The target was a stress protein from Paenibacillus.

Target sequence: MYEHLVLLKVKDSFTAEQREETVKKALAFKEEVPGILGISAGVIETENPQHKQGFALALRLTFEDKQACLHYDAHPAHQAFLKEVGPYIEEIIIADYPF

Starting nanobody, numbered sequentially along the chain: QVQLQESGGGLVQPGGSLTLSCAASGYTAYILAMGWFRQAPGKENEGVAAINIYDGSTTYADSVKGRFTISRDNAKDTVYLRMNSLKPEDTAIYYCASKYSSGLDFGDYDYWGQGTQVTVSS

A model of the two together, with the target as the first chain:
Amino acid sequence: MYEHLVLLKVKDSFTAEQREETVKKALAFKEEVPGILGISAGVIETENPQHKQGFALALRLTFEDKQACLHYDAHPAHQAFLKEVGPYIEEIIIADYPF
Amino acid sequence: QVQLQESGGGLVQPGGSLTLSCAASGYTAYILAMGWFRQAPGKENEGVAAINIYDGSTTYADSVKGRFTISRDNAKDTVYLRMNSLKPEDTAIYYCASKYSSGLDFGDYDYWGQGTQVTVSS
Repeated sequence: MYEHLVLLKVKDSFTAEQREETVKKALAFKEEVPGILGISAGVIETENPQHKQGFALALRLTFEDKQACLHYDAHPAHQAFLKEVGPYIEEIIIADYPF
Repeated sequence: QVQLQESGGGLVQPGGSLTLSCAASGYTAYILAMGWFRQAPGKENEGVAAINIYDGSTTYADSVKGRFTISRDNAKDTVYLRMNSLKPEDTAIYYCASKYSSGLDFGDYDYWGQGTQVTVSS
């Protein structure tokens, strides 16, 4: 199996409503993208600023294998998501690992 | 994670033009900015141009403003550097770079290409 963790830092102009909509769109990937075994996503609630470093959204995708994760990167659903959200993203942290 | 490959370098006369290409592959969806850098013999690496992948904003070094244009292909993971009115001082190895942050300053680039030589001979 292959884990894909993503943290998003977003512009202040990206509203709380837009952040919640982004979470809902990410969760829909489970039904749209082949090879996703599990997904979670959320608005980060970490209270200590030193622990979250300004990051606002977290995504966790579990894939069947690394190849499924690579296909997700280029998948039309993922590309459409980034076309909509990408103008508001300031920084991305990615952690990928097999298990 | 991301591989970058430059092309389009070569020998050109002063006043001439050249277009460099940089093709990105691998996990390219999360690239937020790409830039061009150059290193002349005996000099430090310097930023030349940068573009934000999703909002299209650009920045240029003062030494190339009005002569160089950075652009991207909407259908491909490719950025270009069109270089006009080339001068001998533009002679350098040109590197493509990418990062996972949207700032257009020339700091903190994560992934780098191997470089392509541009030579402007008088």

All structures and outcomes were computed rather than measured, so every statement about binding is a prediction from a modelled interface.

The first design, Y54F/Y100F, was disfavored by the calculation and could not be placed reliably on the target. In the parent sequence, Tyr54 of CDR2 lay against target Leu82, Gly86 and Pro87, while Tyr100 of CDR3 touched target Ile92 and Ile94 and formed a main-chain hydrogen bond with Ile92. Neither hydroxyl had an evident hydrogen-bond partner on the target, so the contacts did not explain the cost of removing both.

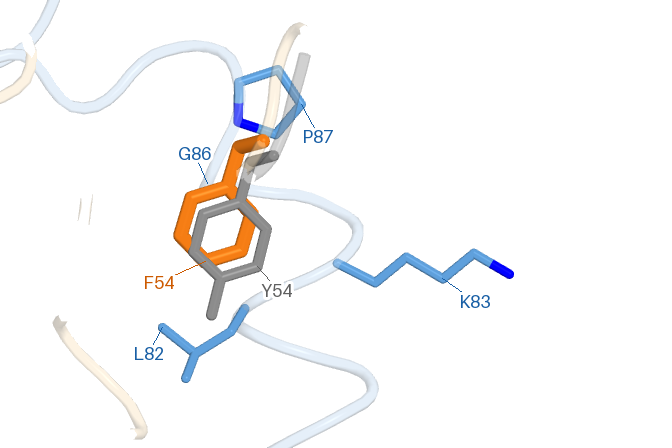
Y54F near target Leu82, Lys83, Gly86 and Pro87, with the old side chain in gray, the new one in orange and target residues in blue. The close-ups each come from a single predicted structure, whose polar contacts are dashed; the discussion ignores those that don't recur across predictions.

L32F was predicted to be deleterious, leaving the binding mode uncertain. Leu32, in CDR1, had rested against target Ile89 and the strand residues Glu91 and Ile92. Phenylalanine is also hydrophobic, but its larger, rigid ring may not have fitted the space occupied by leucine.

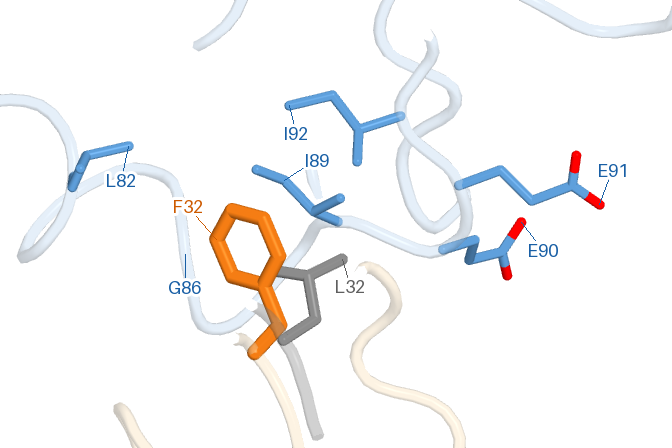
L32F beside target Ile89, Glu90, Glu91 and Ile92.

With A29L/S102W, the modelled interface deteriorated sharply and no dependable arrangement emerged. The backbone of binder Ala29 had been hydrogen-bonded to Asp73 on a target helix, and binder Ser102 had paired, main chain to main chain, with Glu90 on a target strand. Such bonds need a close approach, which either of the bulkier side chains could have obstructed.

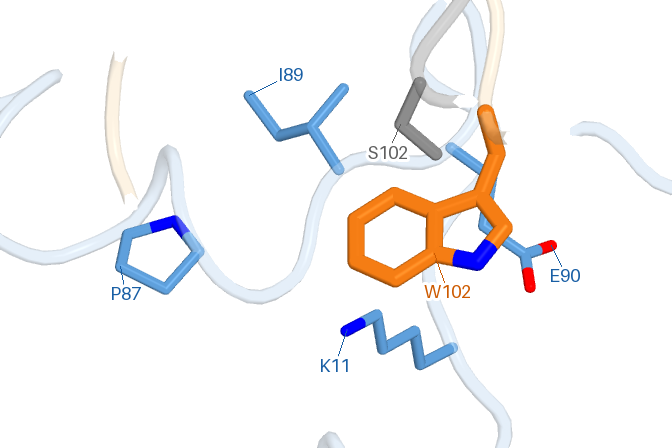
S102W, overlaid on the earlier design's pose, near target Lys11, Pro87, Ile89 and Glu90.

G26N/A29D was strongly disfavored, and its position on the target was unresolved. Binder Gly26 had only grazed target Leu70 and Asp73, but replacing a glycine can restrict the shape of a loop. Aspartate at binder position 29 also brought a negative charge close to target Asp73. Either effect could have unsettled CDR1.

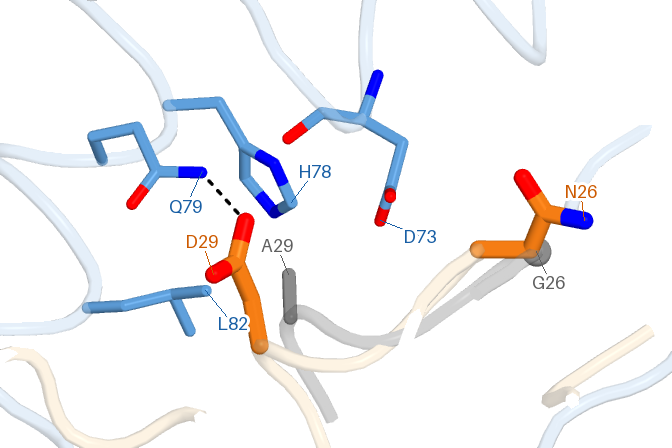
A29D and G26N, shown with target Asp73, His78, Gln79 and Leu82.

Y30R/Y54M was predicted to be very harmful and yielded no trustworthy complex. Binder Tyr30 had hydrogen-bonded to target His4 and His78 while contacting Val6, Ile92 and Ile94, a mixed site well suited to an aromatic ring with a polar tip. Arginine would put a charge among those hydrophobic residues, although the simultaneous loss of the binder's Tyr54 ring may also have contributed.

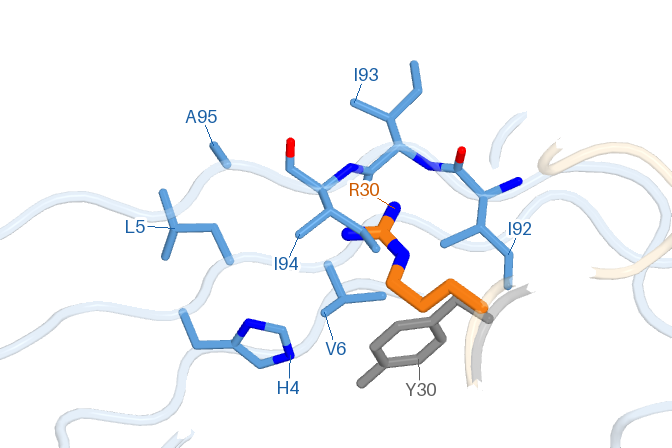
Y30R, superimposed on the earlier design's pose, among target His4, Val6, Ile92 and Ile94.

The calculation disfavored A29P. Proline has no backbone amide hydrogen, and binder residue 29 lost its hydrogen bond to target Asp73, only brushing Asp73, Gln79 and Leu82. In the rest of the loop, Thr28 lost its own bond to Asp73, Tyr27 left target Cys69, and Tyr30 left target Val6. A new hydrogen bond from binder Tyr30 to Asp73 apparently did not compensate.

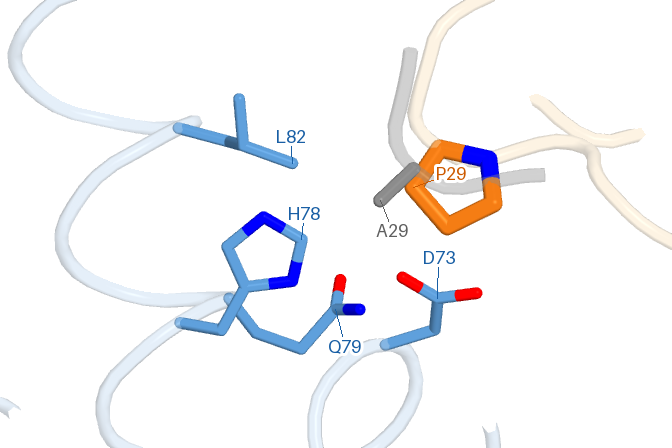
A29P near target Asp73, His78, Gln79 and Leu82.

Y27F was predicted to be beneficial and was carried into the parent sequence. The CDR1 ring kept its contacts with target Cys69, Leu70 and Asp73 and added Lys66, although binder Tyr100 lost its packing against target Ile92. The tyrosine hydroxyl had formed no hydrogen bond with the target, and a fully nonpolar ring probably settled more easily against this helical surface.

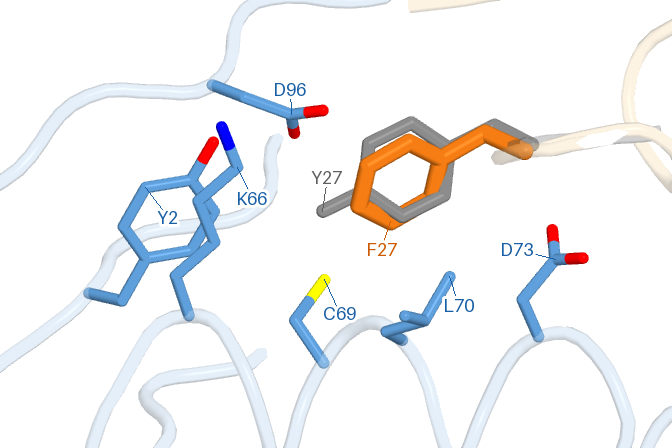
Y27F against target Lys66, Cys69, Leu70 and Asp73.

The modelled interface improved with T28I/D55E, and both edits were retained. Binder Ile28 preserved the backbone hydrogen bond to target Asp73. In CDR2, Asp55 had been only marginally in contact with target Lys11 and Pro87, whereas the longer Glu55 formed a salt bridge with Lys11. That charge pair was a plausible source of the gain, but neither edit was tested alone.

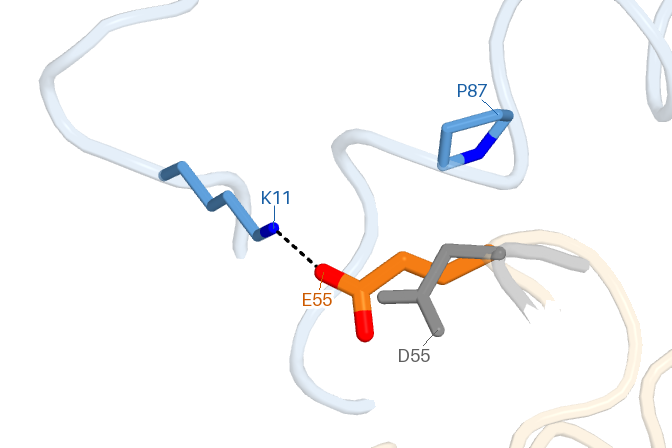
D55E beside target Lys11 and Pro87.

Y100R/S102A was predicted to be harmful. Both CDR3 residues kept their main-chain hydrogen bonds, to target Ile92 and Glu90 respectively, and their packing against Ile94 and Glu90 largely persisted. Arginine may have been a poorer cover than an aromatic ring for the target's isoleucines, or the serine hydroxyl may have mattered. The contacts did not distinguish these possibilities.

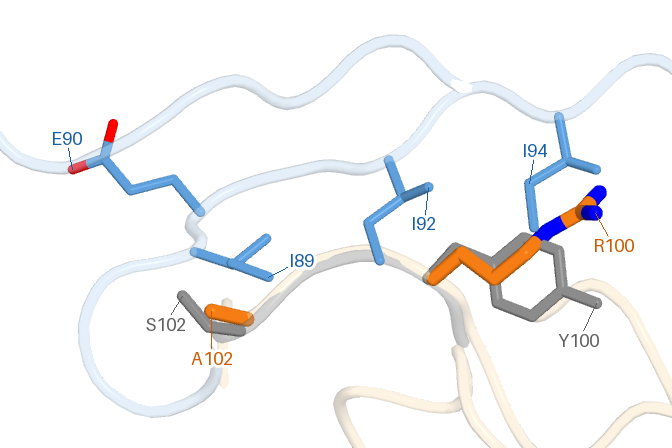
Y100R and S102A along target Ile89, Glu90, Ile92 and Ile94.

For G26T/Y54H, the calculation indicated a large deterioration and gave no reliable binding mode. Threonine introduced a branched side chain where binder Gly26 had barely reached the target, possibly straining CDR1. Histidine offered a smaller, more polar ring than Tyr54 to the surface formed by target Leu82, Gly86 and Pro87. Either edit could have been responsible.

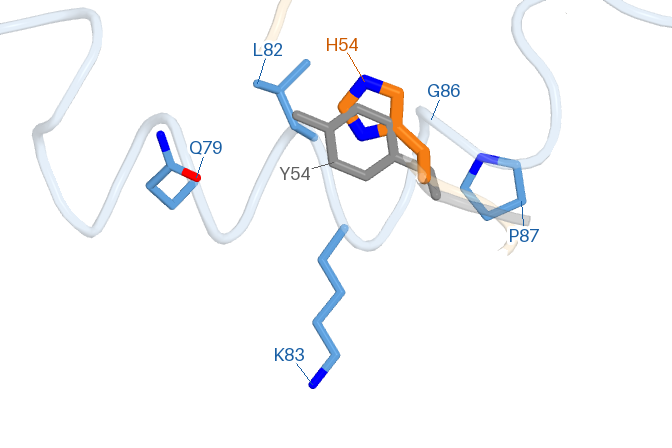
Y54H near target Leu82, Lys83, Gly86 and Pro87.

F27P/S102K was predicted to be strongly deleterious, and the model could not settle on a complex. Proline removed the binder ring that had covered target Lys66, Cys69, Leu70 and Asp73, and would also constrain the CDR1 backbone. Lysine at binder position 102 might in principle pair with target Glu90, but any such attraction did not rescue the combination.

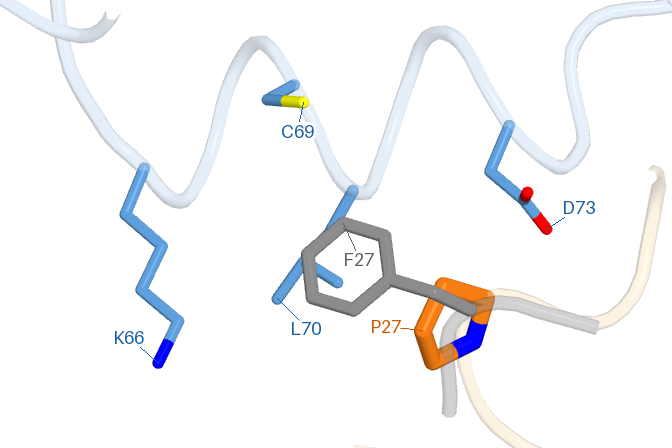
F27P beside target Lys66, Cys69, Leu70 and Asp73.

F27Y/Y54F was heavily disfavored by the calculation. The restored binder Tyr27 gave up target Lys66 and touched Asp96 instead, while Phe54 kept the contacts with target Leu82, Gly86 and Pro87. Elsewhere in CDR1, Ala29 no longer pressed against target Asp73, and Tyr30 lost both its hydrogen bond and its packing with target His4. The result agreed with the earlier preference for Phe27, though the edit at position 54 may have added to the loss.

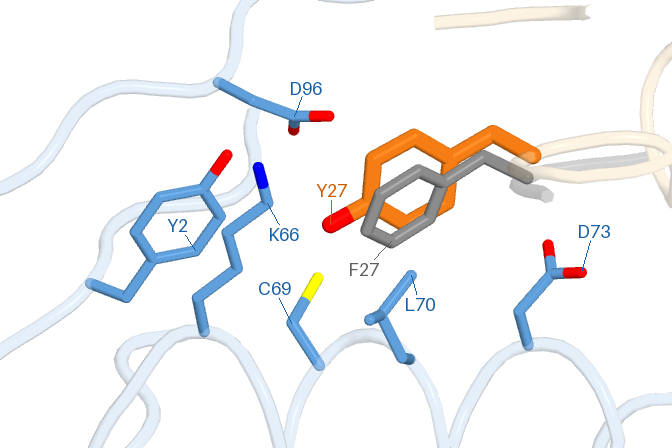
F27Y among target Lys66, Cys69, Leu70, Asp73 and Asp96.

The modelled interface deteriorated greatly with I28D/L32A, for which no credible placement was found. Aspartate put a negative charge on a binder residue whose backbone had bonded to target Asp73. Alanine removed most of the side chain that had met target Ile89, Glu91 and Ile92. Charge repulsion and an unfilled hydrophobic space were both reasonable explanations.

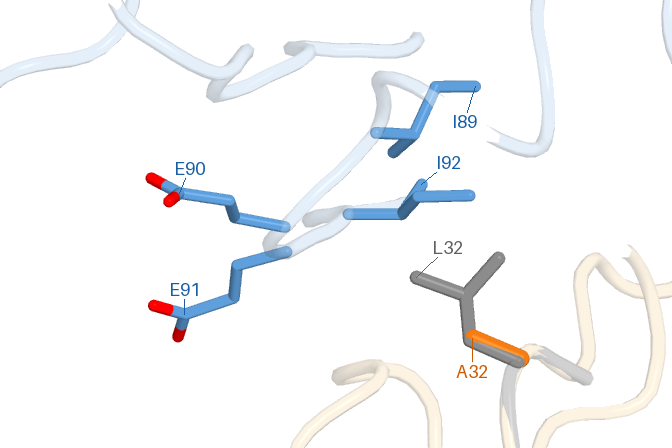
L32A, laid over the earlier design's pose, next to target Ile89, Glu90, Glu91 and Ile92.

I28L/Y54F was predicted to be markedly harmful. Binder Leu28 still hydrogen-bonded through its backbone to target Asp73, and Phe54 still met target Leu82, Gly86 and Pro87. Only the packing of binder Ala29 against Asp73 disappeared, which hardly accounted for so large a decline. All three designs containing Y54F had been disfavored, suggesting a preference for tyrosine, but each had also carried another edit.

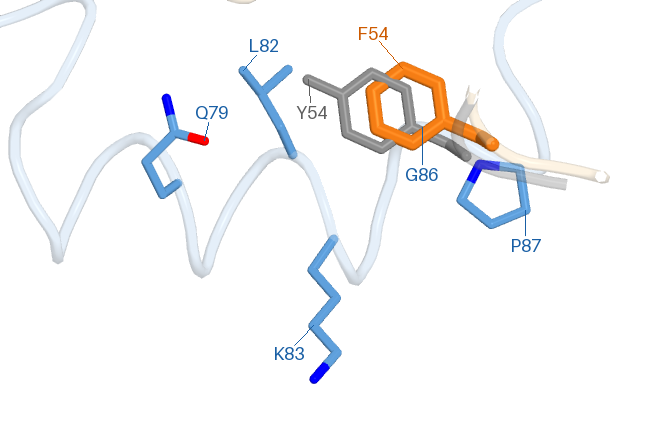
Y54F alongside target Leu82, Lys83, Gly86 and Pro87.

S57R/S101R was predicted to be helpful, and both edits entered the parent sequence. Binder position 57, in CDR2, had no persistent contact with the target before or after. Arg101 of CDR3 lay against target Glu91, as the serine had, and binder Glu55 gained contact with target Pro87. Added positive charge near target Glu90 and Glu91 may have helped, although no new salt bridge appeared and the two edits were not separated.

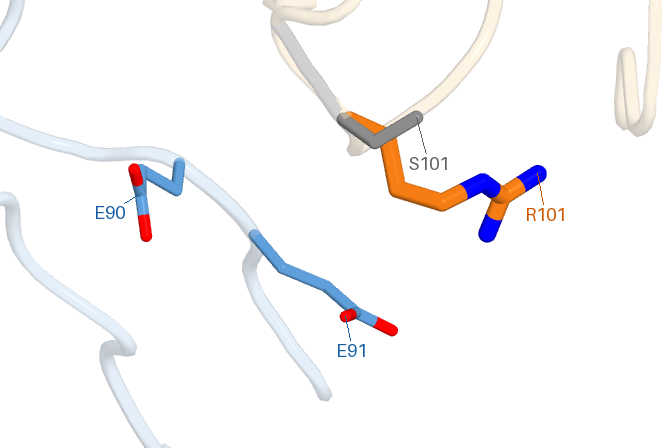
S101R near target Glu90 and Glu91.

A33T was predicted to be neutral and was not retained. Neither alanine nor threonine at this CDR1 position made steady contact with the target, consistent with a modest change outside the interface having little effect.

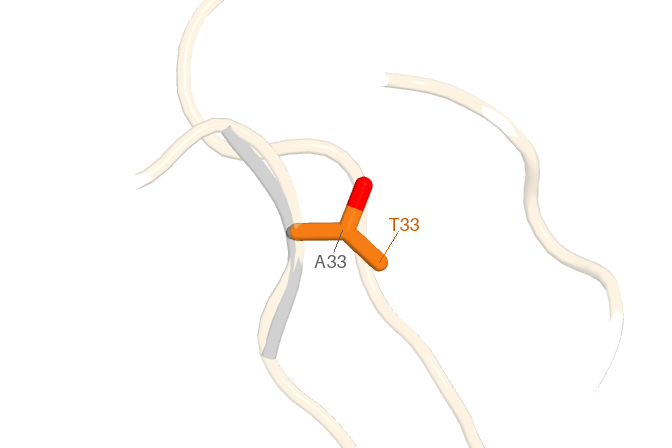
A33T, with no target residue close enough to be drawn.

The best design overall carried Y27F/T28I/D55E/S57R/S101R. The calculation favored it by a wide margin over the starting nanobody, and its interface was predicted with moderate confidence.

Final sequence: QVQLQESGGGLVQPGGSLTLSCAASGFIAYILAMGWFRQAPGKENEGVAAINIYEGRTTYADSVKGRFTISRDNAKDTVYLRMNSLKPEDTAIYYCASKYRSGLDFGDYDYWGQGTQVTVSS

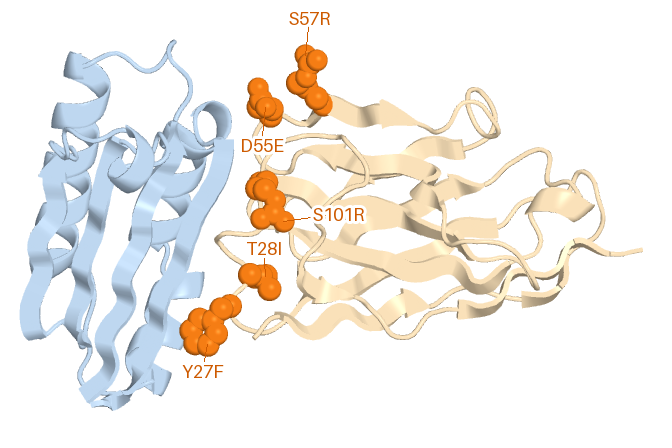
The whole final complex, with the target in pale blue, the binder in pale orange and side chains that differ from the start as orange spheres.

Taken together, the predictions favored a binder that covered the target's hydrophobic surfaces while keeping close backbone contacts on both a helix and a strand. In CDR1, this meant phenylalanine at position 27 against target Lys66, Cys69 and Leu70, followed by Ile28 and a small Ala29 whose backbones bonded to target Asp73. Tyr30 linked target His4 and His78 to the hydrophobic patch of Val6, Leu82, Ile92 and Ile94, and the medium-sized Leu32 fitted against target Ile89, Glu91 and Ile92.

In CDR2, the favored residues were tyrosine at position 54, over target Leu82, Lys83, Gly86 and Pro87, and a glutamate at 55 long enough to reach target Lys11. In CDR3, an aromatic Tyr100 and a small Ser102 paired with the main chain of target Ile92 and Glu90, with Arg101 beside Glu91. The support for Ile28, Glu55, Arg57 and Arg101 came from paired edits.

The clearest changes to avoid, each predicted to be harmful alone, were proline at binder position 29 and phenylalanine at 32. With less certainty, because they came in pairs, the predictions also argued against acidic residues near target Asp73, bulky side chains at binder positions 29 and 102, proline at 27, alanine at 32, and replacement of the binder's Gly26, Tyr30, Tyr54 or Tyr100.